User: The target is a DUF4189 domain-containing protein from Stenotrophomonas, possibly just one domain of it: MRKLVVLALLSALVSCGGSGPKVWRVVAKQGDFHFVEIDERFAGNADVIGRAVADVCKEKRFCFVGVWSSKDRTPSALPMSDDAVATQLASYRQNTSTGLQKLMLKCGRFAGQDESTCFSD
The starting design is a 65-residue minibinder: MVEELKKRVEELIEENPKSWGRTRSELYAILFKLVEIIEENKGDKELVEKAEKLKDELMEFILKN

The predicted pose of the binder on its target:
């Protein structure tokens, strides 16, 4: 009833955040770098983060993504503030010409994480 | 100027091991500044060639690392 009307209004008014409105959105872009916000309920979920970056980078040759939780402030420009560096959940880079696809998760933020392949501040 | 950006890139790469997030953030900022320089200075062939060379080298480093 009221929830359906609110969803329709949000859909009609949304021109921010890009084309994937469910649990994540593109907040801003700078060149090929995309600033992505993910709903805080999924901030520890590597599978959801992986789907988000794959969707953002679909059909792009060069693509870079940073991912932040909705509980934090997603940056909109580079270089990032100290807070944005500290709260970043994921970093992704892609070059389809070479087949490179590399997702790195922030060290210490994900269960069962391989600490040899994560990134730090 | 492009030479100043090149010097900064070299400094950042040398310091990279322990400050990956901050270092990478600054490298991205320089990368897209170089794109700006190229687009805003199309009539200056020497400047564009220097900026494109550094941009390509930096892109390769960022993708590889």
């Amino acid at each position: 009833m009221r929830k359906l009307v609110v969803l329709a209004l949000l859909s009609a008014l949304v021109s921010c955040g890009g084309s994937g409105p469910k649990v994540w959105r593109v907040v801003a872009k700078q060149g090929d770098f995309h600033f992505v916000e993910i709903d805080e309920r999924f901030a520890g979920n590597a599978d959801v983060i992986g789907r988000a970056v794959a969707d953002v980078c679909k059909e792009k040759r060069f693509c870079f993504v940073g991912v932040w939780s909705s509980k934090d402030r997603t940056p909109s420009a580079l270089p990032m503030s100290d807070d944005a560096v500290a709260t970043q959940l994921a970093s992704y880079r892609q070059n389809t010409s070479t087949g490179l696809q590399k997702l790195m998760l922030k060290c210490g933020r994900f269960a069962g994480q391989d600490e040899s392949t994560c990134f730090s501040d | 100027m492009v030479e100043e950006l090149k010097k900064r890139v070299e400094e950042l790469i040398e310091e990279n091991p322990k400050s990956w997030g901050r270092t990478r953030s600054e490298l991205y900022a320089i990368l897209f500044k170089l794109v700006e320089i190229i687009e805003e200075n199309k009539g200056d062939k020497e400047l564009v060639e220097k900026a494109e060379k550094l941009k390509d080298e930096l892109m390769e480093f960022i993708l590889k690392n």
Where do they meet?

Advisor: The binder's second and third helices face target strands carrying F33, F62, F64 and R93, along with loops carrying L78 to M80 and F119 to D121. All structures and binding changes here are computed, reflecting how a predictive model rates each interface, and none is measured.

User: What does S25Q do to the binder?

Advisor: It gives a much poorer predicted binder. S25, in helix 2, lies against target M80 and hydrogen-bonds to its backbone. With glutamine the model cannot place the binder reliably, perhaps because the longer side chain overshoots that close partner.

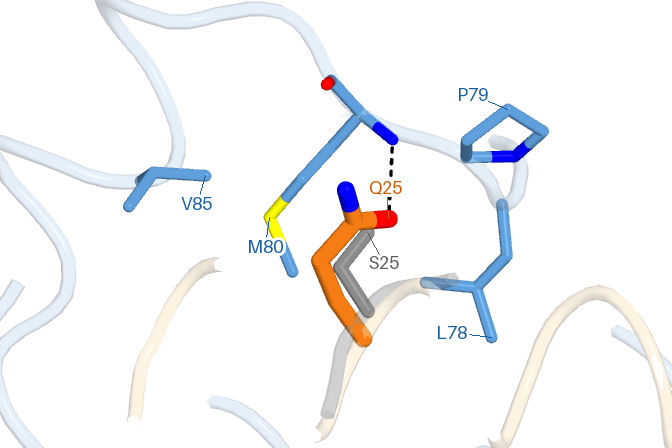
S25Q beside target L78, P79, M80 and V85, with the old side chain gray, the new one orange and target residues blue. These views use one predicted model apiece and draw its polar contacts as dashes; the discussion ignores those that don't recur across predictions.

User: And Y28T?

Advisor: This mutation is computed to be strongly unfavorable. The helix 2 tyrosine rests against target F33, F64 and L78, while threonine reaches only L78. It is probably too short to cover this hydrophobic patch.

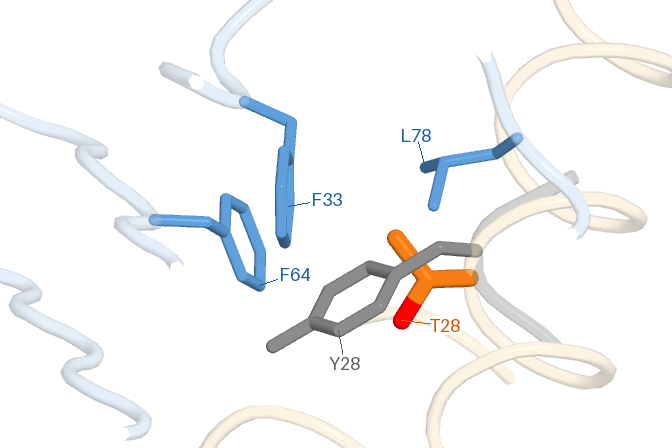
Y28T with target F33, F64 and L78.

User: How about A29I?

Advisor: The variant is a far poorer predicted binder. A29 nestles against target L78 and P79, and isoleucine leaves no dependable pose, suggesting little room for a branched side chain.

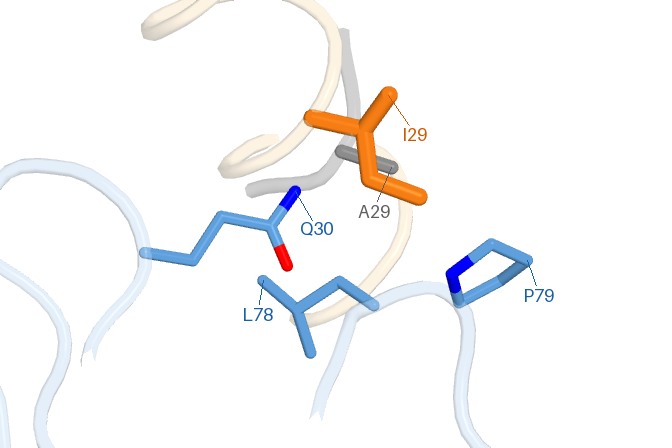
A29I near target Q30, L78 and P79.

User: What happens with K64V?

Advisor: It is computed to be favorable and becomes the running best. The binder's K64, in helix 3, only grazes target R93, and valine grazes R93 and L100. Removing a positive charge near arginine may help, but such faint contacts do not explain the gain.

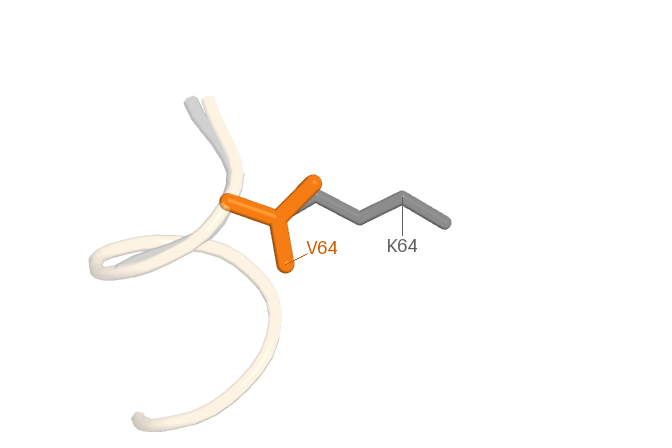
K64V, with no target residue close enough to draw.

User: What about R24P with L63I?

Advisor: Together they make a much poorer predicted binder. Binder R24 sits near the like charge of target R93, and L63 lies against target F62, F64, N95 and L100. The variant has no reliable pose. Proline could disrupt helix 2 and isoleucine could fit badly, but their effects cannot be separated.

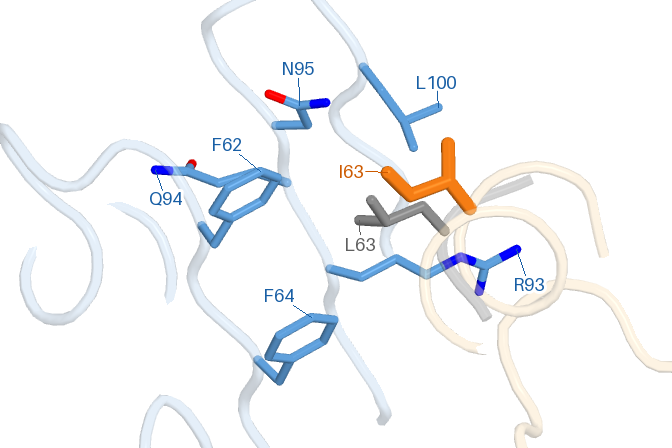
L63I laid onto the earlier design's pose, with target F62, F64, R93 and L100 among the residues drawn.

User: And L63F?

Advisor: This is a better predicted binder, and the running best now carries K64V and L63F. Phenylalanine keeps leucine's contacts, including the backbone hydrogen bond to target R93, and also lies against target R93 and Q94. The larger ring seems to fill this partly aromatic site more fully.

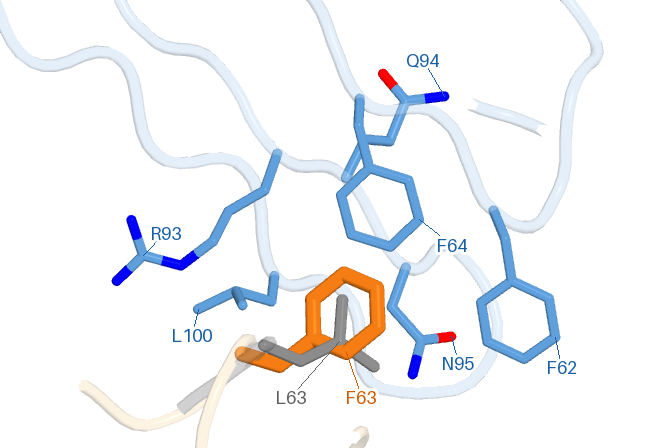
L63F among target F62, F64, R93, Q94, N95 and L100.

User: How do W20N and R24Y fare together?

Advisor: The pair is computed to be unfavorable. Binder W20 covers target S91, M104 and F119 and makes a backbone hydrogen bond with D121, whereas asparagine only brushes F119 and S120. Y24 replaces a like-charge approach with packing against target F64 and R93. The pose shifts, so binder Y28 gains hydrogen bonds to target D32 while binder S25 loses target M80. Neither mutation can be blamed alone.

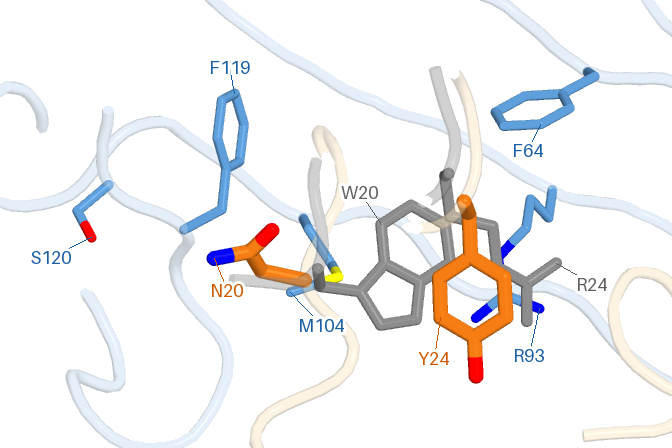
W20N and R24Y, with the old binder laid onto the new pose, near target F64, R93, M104, F119 and S120.

User: What does A29G do?

Advisor: It yields a poorer predicted binder. Glycine hardly reaches target L78 and P79, and binder S25 loses its packing against target M80, while binder F63 loses its hydrogen bond to target R93. Given the isoleucine result, alanine's methyl appears well sized, and it also suits a helix better than glycine.

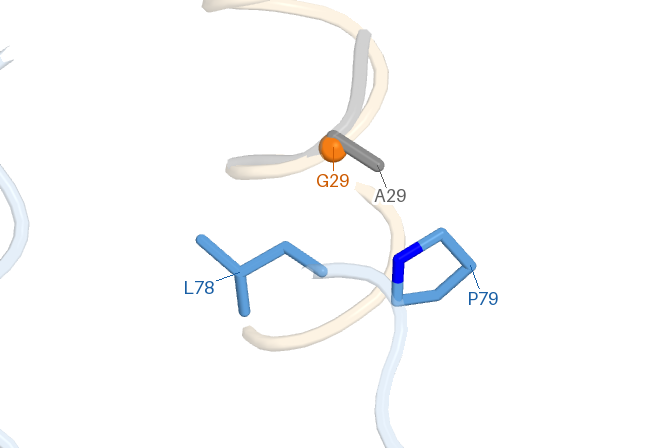
A29G beside target L78 and P79.

User: And R24T with N65D?

Advisor: The combination is computed to be unfavorable. T24 has no consistent target contact, and the binder's last residue trades a backbone hydrogen bond to target R93 for a salt bridge. Elsewhere, binder S19 gains a backbone hydrogen bond with target S120, but binder K18 nears the like charge of R93 and W20 loses its packing. That loss may outweigh the salt bridge, though which mutation causes it is unclear.

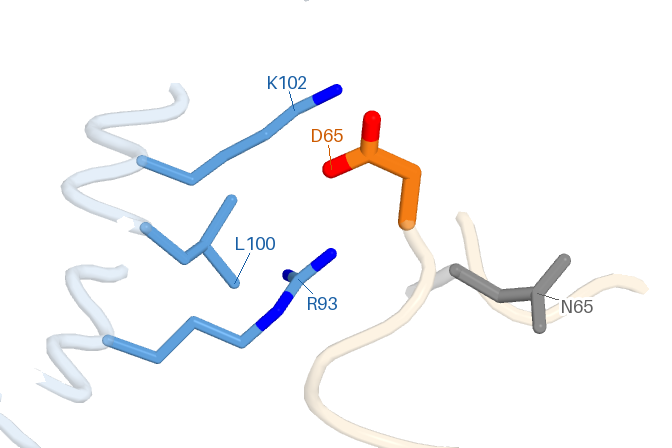
N65D with target R93, L100 and K102.

User: What about E26A?

Advisor: The result is a far poorer predicted binder. Either residue at this helix 2 position only skims target P79, so direct contacts do not explain it. The effect may be indirect, since binder I62 loses its packing against target F64 and binder F63 its hydrogen bond to target R93.

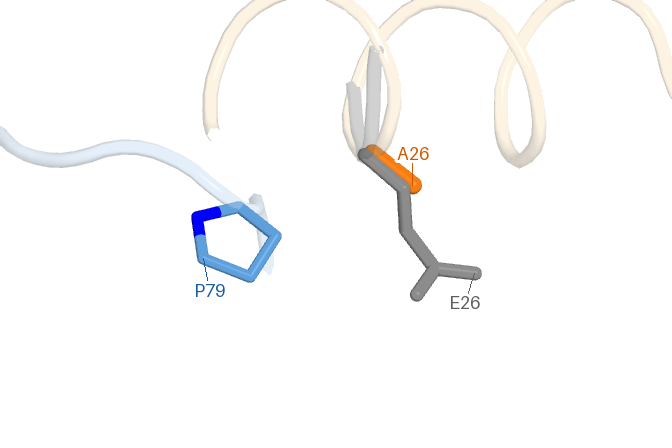
E26A near target P79.

User: How does G21Y fare?

Advisor: It is computed to be highly unfavorable. Binder G21 makes a backbone-to-backbone hydrogen bond with target S120, and with tyrosine no convincing pose emerges. Such a close approach probably cannot accommodate a ring.

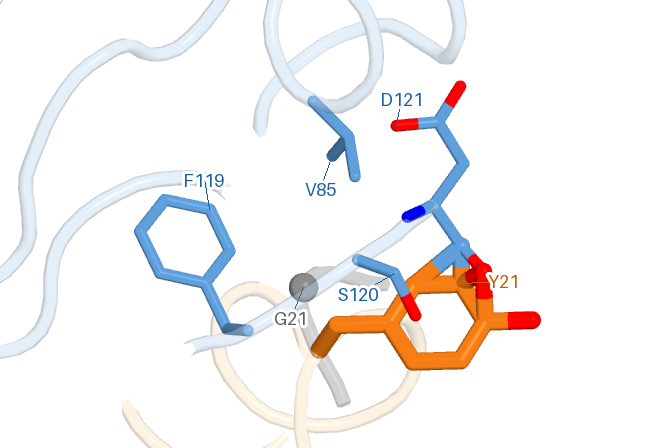
G21Y with target V85, F119, S120 and D121.

User: What does A29I do now that K64V and L63F are present?

Advisor: Again it is a much poorer predicted binder. Alanine's fit against target L78 and P79 gives way to an uncertain pose, so the helix 3 changes do not appear to make room here.

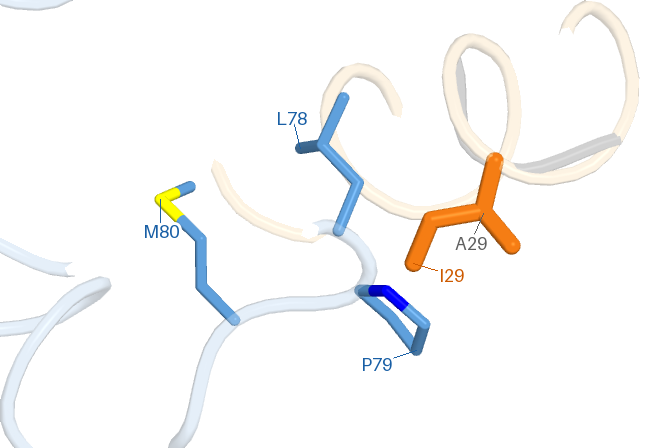
A29I laid onto the earlier design's pose, beside target L78, P79 and M80.

User: And Y28N?

Advisor: That mutation is computed to be strongly unfavorable. Tyrosine's contacts with target F33, F64 and L78 give way to no trustworthy pose. Like threonine, asparagine is small and polar, a likely mismatch for this greasy surface.

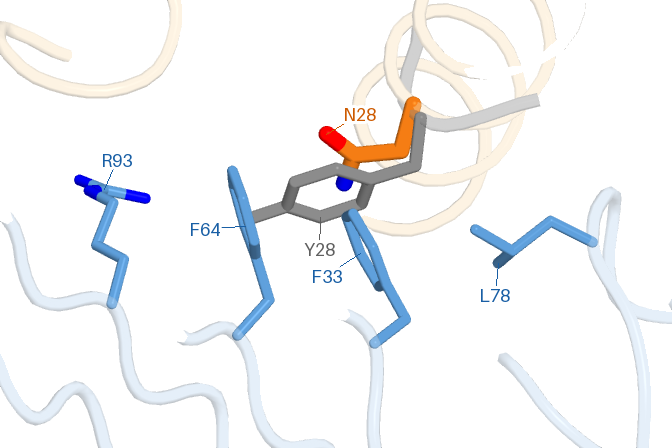
Y28N with target F33, F64, L78 and R93.

User: What about G21Q with F63L?

Advisor: They produce a far poorer predicted binder. Q21 touches target V85, Q88 and F119 and hydrogen-bonds to Q88, but the backbone bond to target S120 is gone. L63 gives up the ring's packing against target R93 and Q94. Binder W20 also loses target S91, and binder M59 loses target F62. The reversal at 63 undoes an earlier gain, so glutamine's share is uncertain.

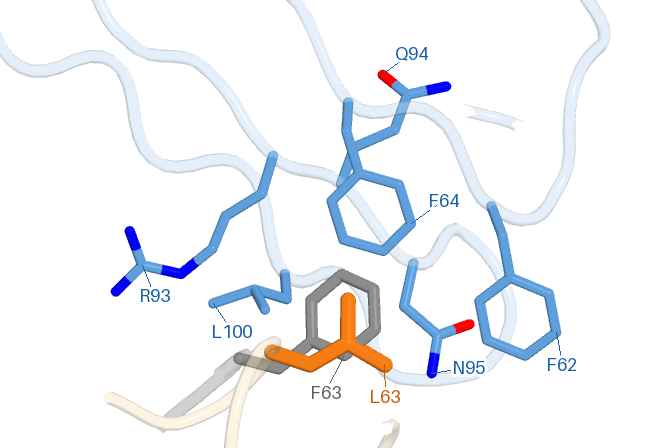
F63L among target F62, F64, R93, Q94, N95 and L100.

User: What happens with L31V?

Advisor: It is computed to be very unfavorable. Binder L31, in helix 2, leans on target F64. Valine makes no lasting contact, and binder I62 loses F64 too, suggesting that leucine's reach supports the packing of both helices.

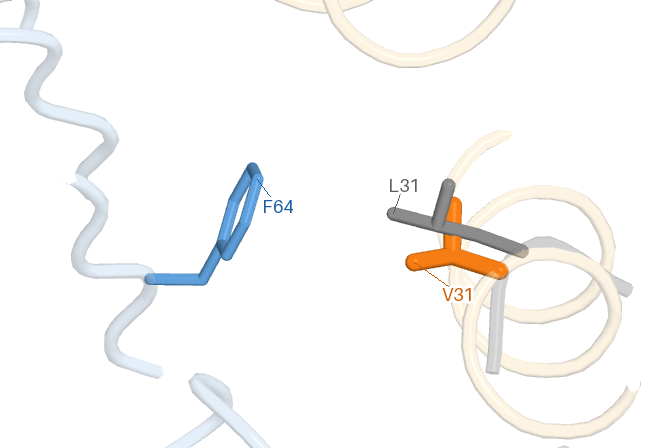
L31V beside target F64.

User: And G21A with Y28L?

Advisor: This variant is a better predicted binder, and both mutations join the running best. A21 keeps the backbone bond to target S120 and adds contact with target F119 and D121. L28 still covers target F33, F64 and L78, so that patch apparently does not require a ring. Binder R24 also settles against target R93. Neither mutation appears alone, so the credit cannot be divided.

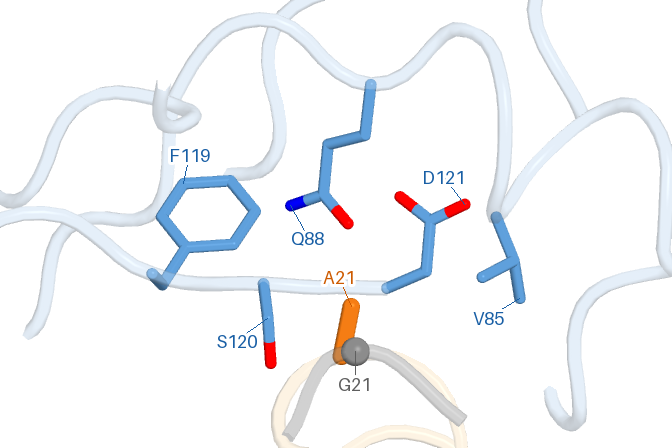
G21A with target V85, Q88, F119, S120 and D121.

User: How about E3D?

Advisor: It is computed to be about neutral and is not kept. Neither residue at this helix 1 position makes steady contact with the target, and the charge stays the same.

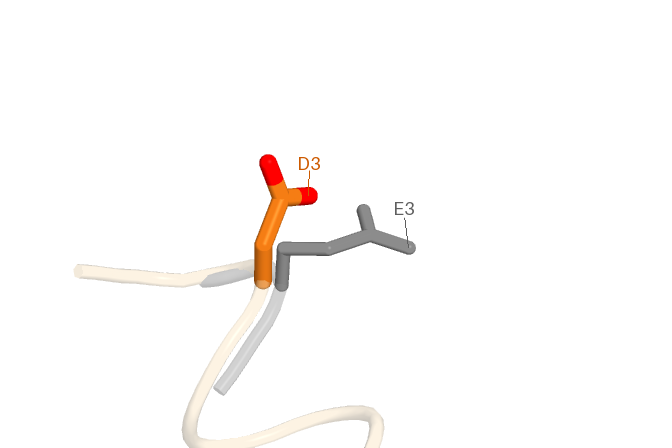
E3D, with no target residue near enough to draw.

User: What does F32Y do?

Advisor: It makes a much poorer predicted binder. Binder F32, in helix 2, sits against target Q30, G31, F33 and L78. Tyrosine hydrogen-bonds to the backbone of target D32 but loses F33, and binder W20 loses its packing against target S91, M104 and F119. Accommodating the hydroxyl may pull the helix out of position.

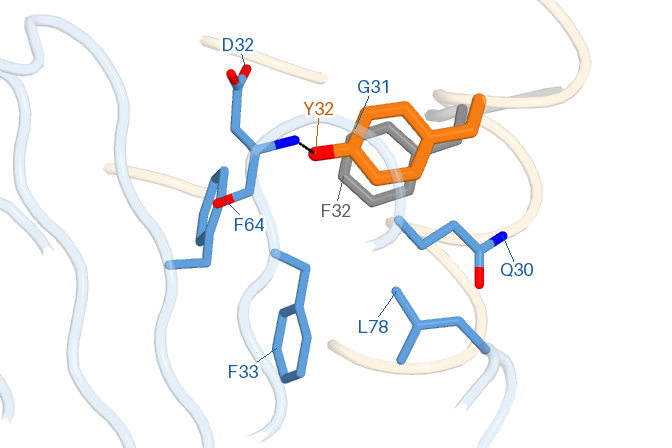
F32Y with target Q30, G31, D32, F33, F64 and L78.

User: Which design is best overall, and what does this target want?

Advisor: The best carries G21A, Y28L, L63F and K64V. It is a far better predicted binder than the start, with a confidently modelled interface: MVEELKKRVEELIEENPKSWARTRSELLAILFKLVEIIEENKGDKELVEKAEKLKDELMEFIFVN

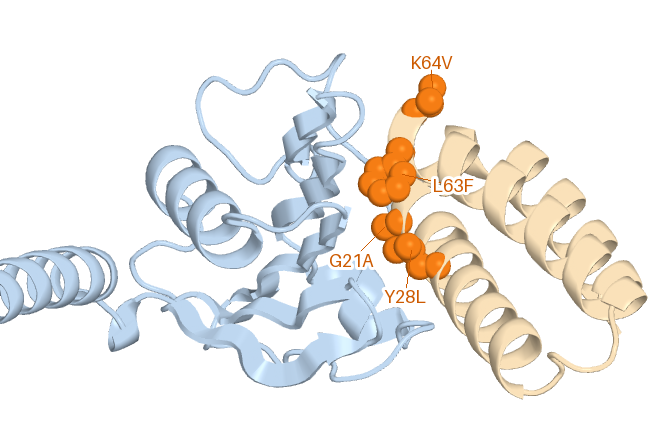
The final complex, with the target pale blue, the binder pale orange and side chains that differ from the start as orange spheres.

The predictions favor hydrophobic binder residues at 28, 31 and 32 over the target's F33, F64 and L78 patch: leucine or tyrosine at 28, leucine at 31 and phenylalanine at 32. They favor phenylalanine at binder 63, beside target F62, F64 and R93, and valine over lysine next door. Binder W20 covers target M104 and F119, and several poorer variants lose that packing.

Where helix 2 approaches closely, the predictions favor small side chains: alanine or glycine at 21 by target S120, serine at 25 by target M80, and alanine at 29 by target L78 and P79. Binder R22 keeps its salt bridge with target D82, though it is never varied, and binder E26 seems worth retaining despite its faint contact. The things to avoid are bulk at 21, 25 or 29, small polar residues at 28, and new polar contacts that come at the cost of hydrophobic packing.